# Fitting a minibinder to a DUF3993 protein

This site asks a binder to cover exposed hydrophobic side chains while accommodating the acidic groups scattered among them, many on loops. The target is a DUF3993 domain-containing protein from Bacillaceae, and the binder is a 76-residue miniprotein with three helices. All structures and outcomes here are computed, reflecting predicted interface quality without experimental support.

Target sequence: MKKYISIAMLVGALTFTSGCGAEISKVAEEHSQMVMSSIENKAEAKTMAVEKPNVEQLSTDLIDRIVQETDANYKVKQFQSIEEVEQHLQKVASKELSSQIADVYFEEREGGLYLVPTELFPWVNTDKPYELEQISEFEYKLTQSNQSDLYGTYTIDIDFIYENNHWIIKNFEIK

Starting binder: QRRGRGPLSLTREERYERVLRFLERKVAENPDDEELRALLEAVRQMGPPFNKPPPASPDFDPGNLVKYIARYLARQ

The two are predicted to dock like this:
Amino acid sequence: MKKYISIAMLVGALTFTSGCGAEISKVAEEHSQMVMSSIENKAEAKTMAVEKPNVEQLSTDLIDRIVQETDANYKVKQFQSIEEVEQHLQKVASKELSSQIADVYFEEREGGLYLVPTELFPWVNTDKPYELEQISEFEYKLTQSNQSDLYGTYTIDIDFIYENNHWIIKNFEIK
Amino acid sequence: QRRGRGPLSLTREERYERVLRFLERKVAENPDDEELRALLEAVRQMGPPFNKPPPASPDFDPGNLVKYIARYLARQ
């Protein structure tokens, strides 16, 4: 009867654990920004600082961009073509990864774009420990060992690159 | 056709078979779960590679199949 309660529980559980931490982080960010303003470090930040990627936000954002709202026939509401959803994915992923994802999860048909109702790929669990290795100023690699009922035990590697003044997911690999 | 072994390189037929086997296992493990049985039947009717619409049902949101599988992953 309440088939959609599991979706709400998934969102609720993630939001619940993240909500407490997010409020504290917001206060700390505001304090740091105020200090930066006082020193006028904004020009220096513009020229030098490439901070590490927010890998948890990027990882979650990619999934959110795949799981699109549809009607009862899987017709995607926001987009009408593969090109549109590829451009949407490219805000957080490389062109190649975006194309691969679009080929798996979307299909352009007469009349619009449709979501393919298949399983999500194995992914990072941002609530569990992971390793984050700096490869260069513009590249990081996330590694995490995971276990899921669908995929069993797996290790995921995710490459993040700095491109066009922001971080994106370049690719990922499952071992 | 054989390509790289990453999860995005599987064909839709291979993905369909994986989803089908997963749902068959979950139904066997949870024989009283009518929602799982309905989901398995819907996937069987959609056929490989998910090219057919799901059966019409006022209680089934076909956009939620991806979310159902994500739910199981989140509970790990």

Each mutant is made from, and compared with, the best design so far, called the template. Changes always refer to the binder.

## 1. A70M

Binder Ala70, in helix 3, touches target Leu120. Changing it to methionine is predicted to be helpful. The pose shifts, Met70 reaches target Val67, Leu115 and Pro117, and binder Arg71 gains a salt bridge to target Asp64. The long, flexible side chain probably covers a hydrophobic patch beyond alanine's reach. A70M enters the template.

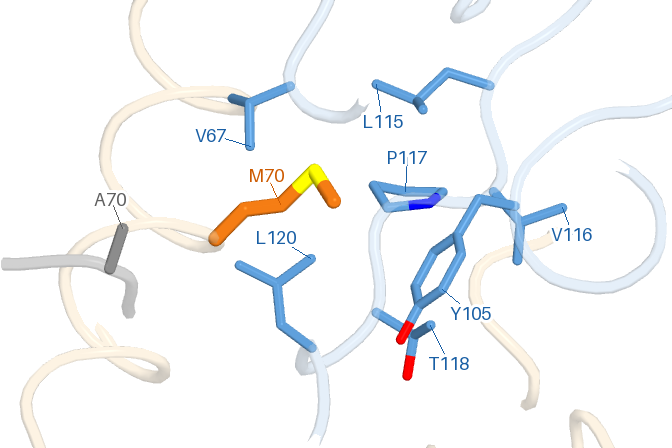
A70M with the old binder overlaid on the new pose, showing the old side chain in gray, the new in orange and target residues, including Val67, Leu115 and Pro117, in blue. The close-ups each come from a single predicted structure, whose polar contacts are dashed; only those that persist from model to model count as bonds in the text.

## 2. K67R

Binder Lys67, in helix 3, rests against target Val67 and forms a salt bridge with target Glu69. Arginine here is predicted to be harmless, with no clear benefit. It lies along target Val67, Gln68 and Glu69 without the bridge, perhaps trading one modest interaction for another. The template keeps lysine.

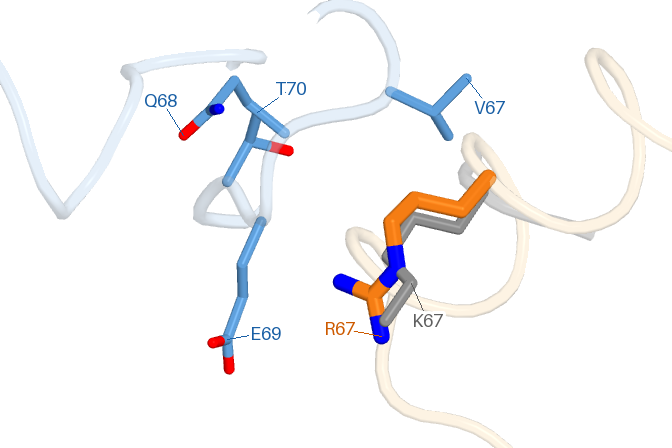
K67R beside target Val67, Gln68 and Glu69.

## 3. R15Y and Q76A

Binder Arg15, in helix 1, contacts target Thr118 and Glu119, while the binder's terminal Gln76 makes backbone hydrogen bonds with target Ser148 and Asp149. The mutant is predicted to bind far more weakly and is dropped. It cannot be placed reliably on the target, so its contacts are unknown. Removing a positive charge beside target Glu119 is a plausible cause, but the changes are not separated.

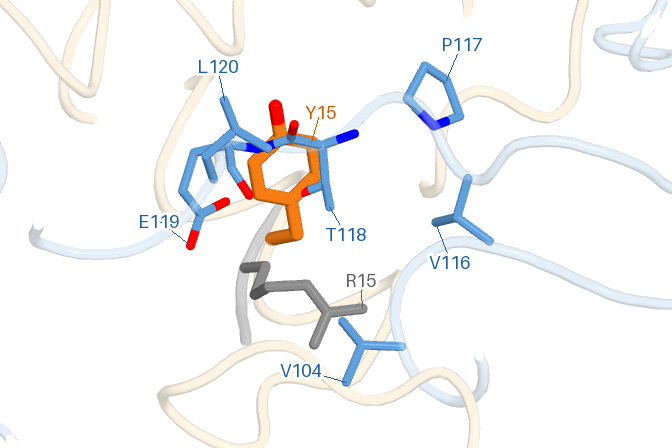
R15Y overlaid on the earlier design's pose, near target Val104, Thr118 and Glu119.

## 4. L10M, F50G and G63A

In the binder's loops, Leu10 grazes target Glu119 and Phe50 covers target Pro117 and Thr118. Binder Gly63, in helix 3, skims target Thr70 and Asp71. Together the changes are expected to reduce affinity. In a shifted pose, Met10 has no lasting partner, Gly50 makes a backbone hydrogen bond with target Arg109, and Ala63 remains peripheral. Lost aromatic packing may contribute. None is kept.

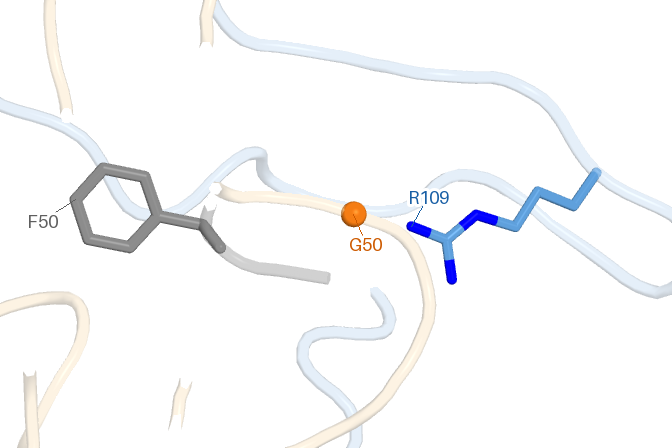
F50G near target Arg109, with the old binder overlaid on the new pose.

## 5. R21A, G63A and V66P

Binder Arg21, in helix 1, has no consistent target partner. In binder helix 3, Gly63 skims target Thr70 and Asp71, and Val66 touches target Tyr74. This combination is expected to enhance affinity greatly.

Ala21 stays out of contact, Ala63 meets target Asp71, and Pro66 sits against target Tyr74 and Pro117. Binder Met70 also gains target Tyr105 and Leu120. Proline is often tolerated near the start of a helix, and its ring may seat this one more snugly, although no single change can take the credit. All three join the template.

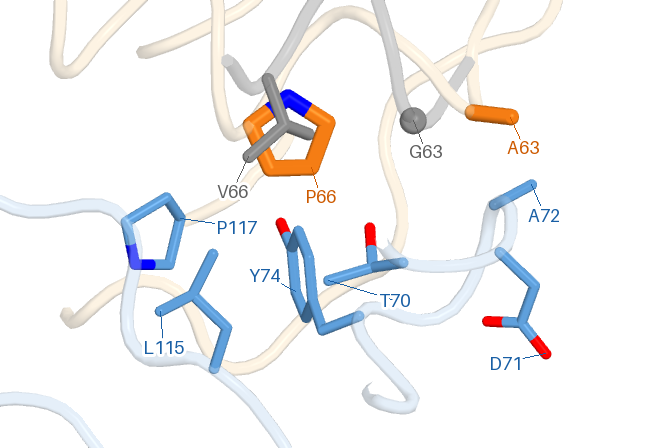
V66P and G63A beside target Asp71, Tyr74 and Pro117.

## 6. R18N, A63H and R75G

Binder Arg18, in helix 1, forms a salt bridge with target Glu119. In binder helix 3, Ala63 touches target Asp71 and Arg75 has no regular contact. The set is predicted to be harmful. Asn18 and Gly75 do not engage the target, and His63 only brushes the loop around target Asp71. Either the missing bridge or the looser packing could be responsible. The template stands.

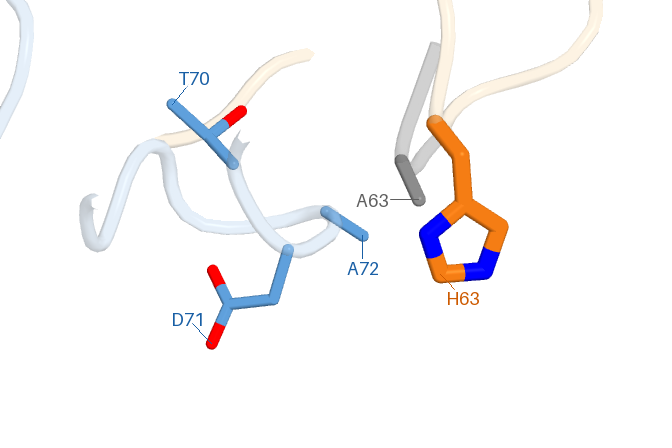
A63H near target Thr70, Asp71 and Ala72.

## 7. F22V

Binder Phe22, in helix 1, lies across target Asp149 and Leu150. With valine, the binder is predicted to bind more weakly. Val22 reaches only Leu150, and binder Arg25 loses its salt bridge to target Asp149. The broad ring probably supports this target loop and the neighboring charge pair better than a short side chain can. Phenylalanine stays.

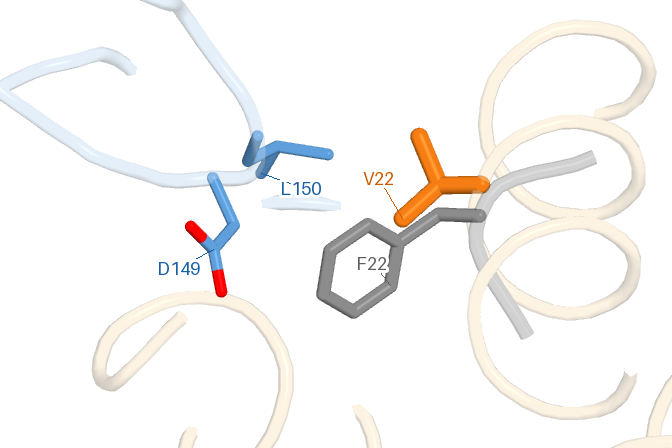
F22V beside target Asp149 and Leu150.

## 8. F22V, M70V and R71Y

Binder Phe22 covers target Asp149 and Leu150, while binder Met70 spans target Val67, Tyr105, Leu115, Pro117 and Leu120. Its helix 3 neighbor Arg71 pairs with target Asp64 and touches target Val67. Changing all three is expected to reduce affinity sharply.

The pose moves. Val22 retains both partners, but Val70 keeps only target Leu120 and Tyr71 disengages. Lost packing and the broken salt bridge probably both weaken the hold of helix 3. The mutant is set aside.

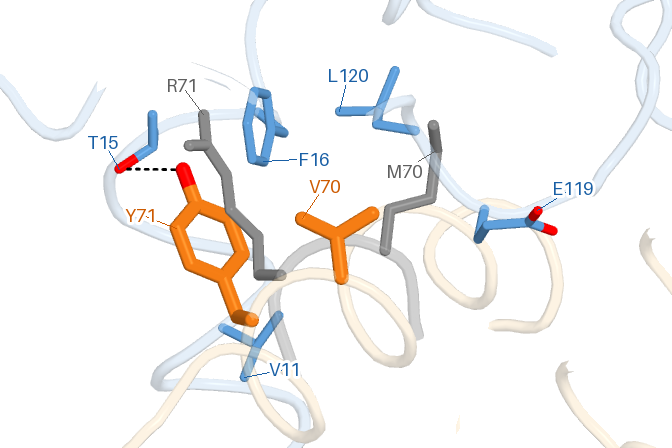
M70V and R71Y with the old binder overlaid on the new pose, showing target Phe16, Glu119 and Leu120.

## 9. M70V

Binder Met70, spread over that same hydrophobic patch, now changes alone. Valine is predicted to be very harmful. It touches target Val67 and Leu120 but misses target Tyr105, Leu115 and Pro117. This change is therefore sufficient for a large predicted loss. Like alanine, valine seems too short, and its branched shape also suits helices less well. Methionine remains.

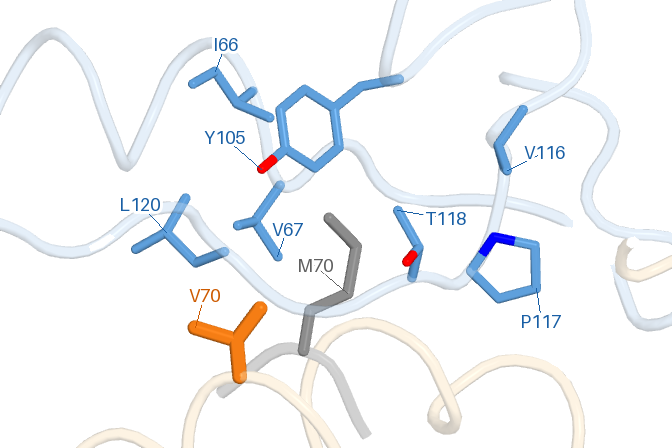
M70V among target Val67, Tyr105, Pro117 and Leu120.

## 10. G4L

Gly4 lies in the binder's opening loop and makes no persistent contact. Leucine is expected to leave affinity essentially unchanged. It finds no partner either, so the added hydrophobic surface presumably has nothing to cover. The change is not adopted.

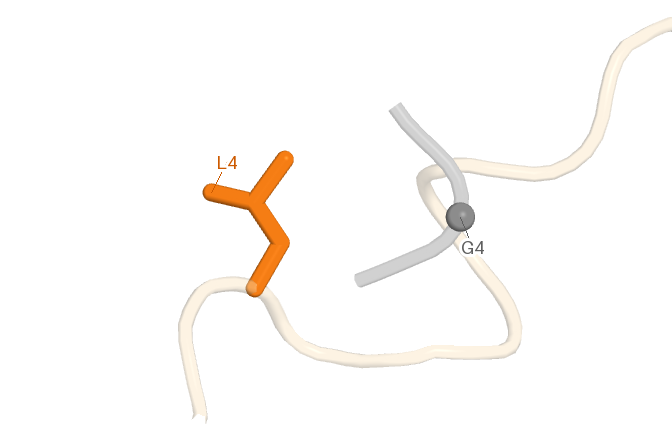
G4L with the old binder overlaid on the new pose and no target residue near enough to draw.

## 11. M46F and P53I

Binder Met46, in helix 2, leans on target Tyr74, and the binder's loop residue Pro53 lightly touches target Ala72, Asn73 and Tyr74. Much weaker binding is predicted for this mutant. Phe46 contacts target Tyr74 and Pro117, and Ile53 meets target Asn73. However, binder Lys52 and Pro54 let go of target Tyr74, and binder Met70 loses target Pro117. Added bulk or a less rigid loop may disturb the surrounding fit. Neither change is kept.

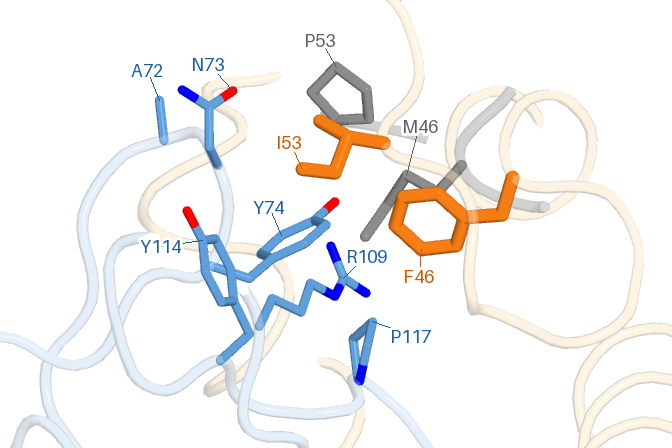
P53I and M46F around target Asn73, Tyr74 and Pro117.

## 12. F22A and F50W

Binder Phe22 rests on target Asp149 and Leu150, and binder Phe50 on target Pro117 and Thr118. The pair of changes is predicted to be strongly harmful. Trp50 keeps the same partners, whereas Ala22 scarcely reaches target Leu150 and binder Arg25 loses its salt bridge. This resembles F22V and suggests that position 22 needs bulk, though tryptophan may add its own cost. Both phenylalanines stay.

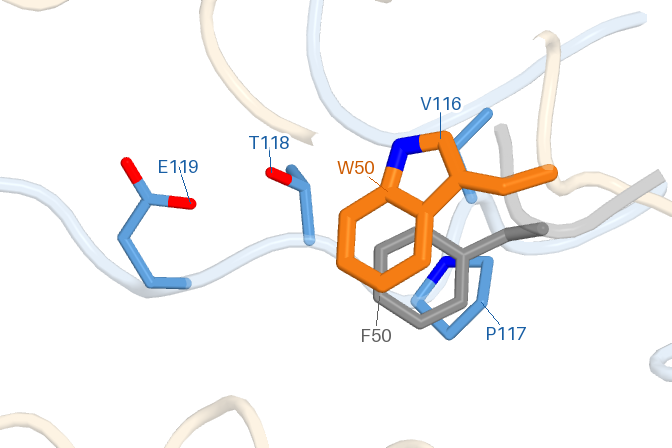
F50W beside target Pro117 and Thr118.

## 13. R18H and K67Y

Binder Arg18 and Lys67 form salt bridges with target Glu119 and Glu69, respectively. The mutant is predicted to bind more tightly.

In a shifted pose, His18 nestles against target Glu119, Leu150 and Tyr151, hydrogen bonding to Glu119 and the Leu150 backbone. Tyr67 has no stable partner, while binder Asn51 gains hydrogen bonds with target Glu107 and Arg109. Histidine's compact polar ring may help by linking two target loops, although its effect is not isolated. Both changes enter the template.

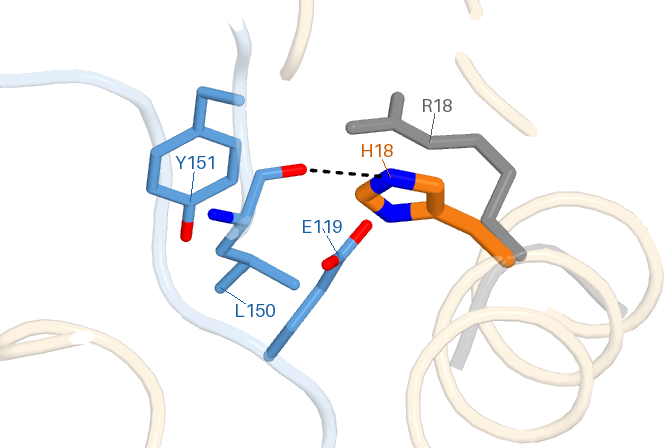
R18H among target Glu119, Leu150 and Tyr151, with the old binder overlaid on the new pose.

## 14. V19Y

Binder Val19, in helix 1, sits against target Glu119. Tyrosine is expected to reduce affinity substantially. It still touches that glutamate, but binder Arg15 no longer does, and binder Arg25 loses its bridge to target Asp149. The large ring probably crowds a closely fitted face of the helix. Valine is retained.

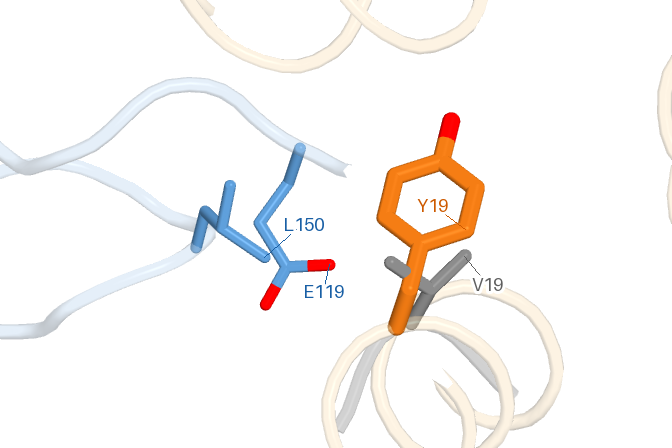
V19Y near target Glu119 and Leu150.

## 15. H18R, D59Y and Y67K

Binder His18 contacts target Glu119, Leu150 and Tyr151, while binder Asp59, in a loop, and Tyr67 lack regular partners. These changes are predicted to be harmful. Arg18 and Lys67 recover their salt bridges, Tyr59 stays unengaged, and binder Asn51 loses its hydrogen bonds to the target. As in mutant 13, the arrangement with histidine appears preferable to the charge pairs, though D59Y clouds the comparison. The template is unchanged.

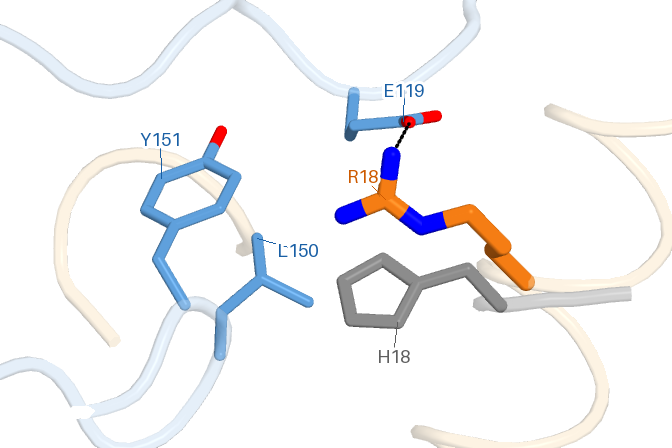
H18R beside target Glu119, Leu150 and Tyr151.

## 16. F50Y, R71V and L73R

Binder Phe50 touches target Thr118. In binder helix 3, Arg71 pairs with target Asp64 and contacts target Val67, while Leu73 grazes target Leu150. A large drop in affinity is expected. The pose shifts, Tyr50 moves onto target Val116 and Pro117, and neither Val71 nor Arg73 holds a contact. Lost salt bridges at target Asp64 and Asp149 may contribute, but the blame cannot be divided among the changes. None is carried forward.

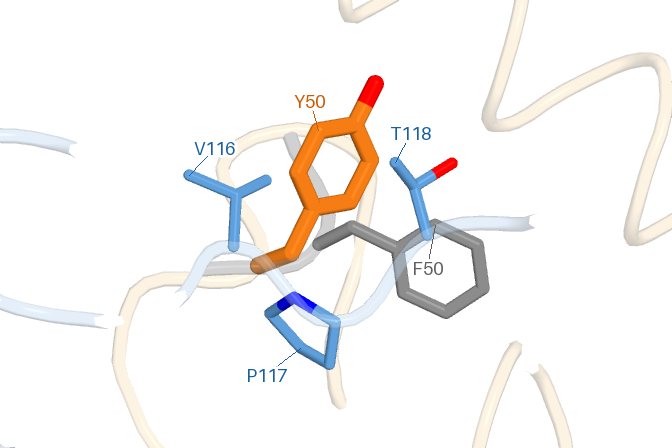
F50Y near target Val116, Pro117 and Thr118, with the old binder overlaid on the new pose.

## What this target wants from a binder

The best design is mutant 13, carrying R18H, R21A, G63A, V66P, K67Y and A70M. Its interface is modelled with confidence, and it is predicted to bind far more tightly than the starting binder.

Final binder: QRRGRGPLSLTREERYEHVLAFLERKVAENPDDEELRALLEAVRQMGPPFNKPPPASPDFDPANLPYYIMRYLARQ

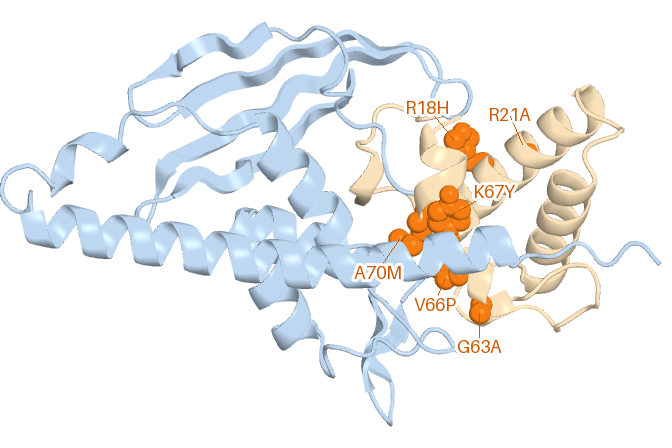
The final complex, with the target in pale blue, the binder in pale orange and side chains that differ from the start as orange spheres.

The predictions favor a long, flexible hydrophobic side chain at binder position 70, reaching across target Val67, Tyr105, Leu115, Pro117 and Leu120. Nearby, they favor binder Pro66 against target Tyr74 and Pro117, a small alanine at position 63, and binder Arg71 paired with target Asp64, though the evidence for these comes from combined changes.

Along binder helix 1, the favored pattern is a positive Arg15, a hydrogen-bonding His18, a compact Val19 and an aromatic Phe22, facing target Glu119 and the loop around target Leu150. Of these, only positions 19 and 22 are tested alone. Binder Arg25 and Lys26 complement target Asp149, and binder Pro7 and Leu8 cover target Phe121 and Phe172, but these positions are never varied.

The predictions argue against shortening binder residues 22 or 70 and against a bulky ring at 19. They also suggest caution with binder Met46, Phe50 and Pro53, since every combination that alters one of them is predicted to bind more weakly.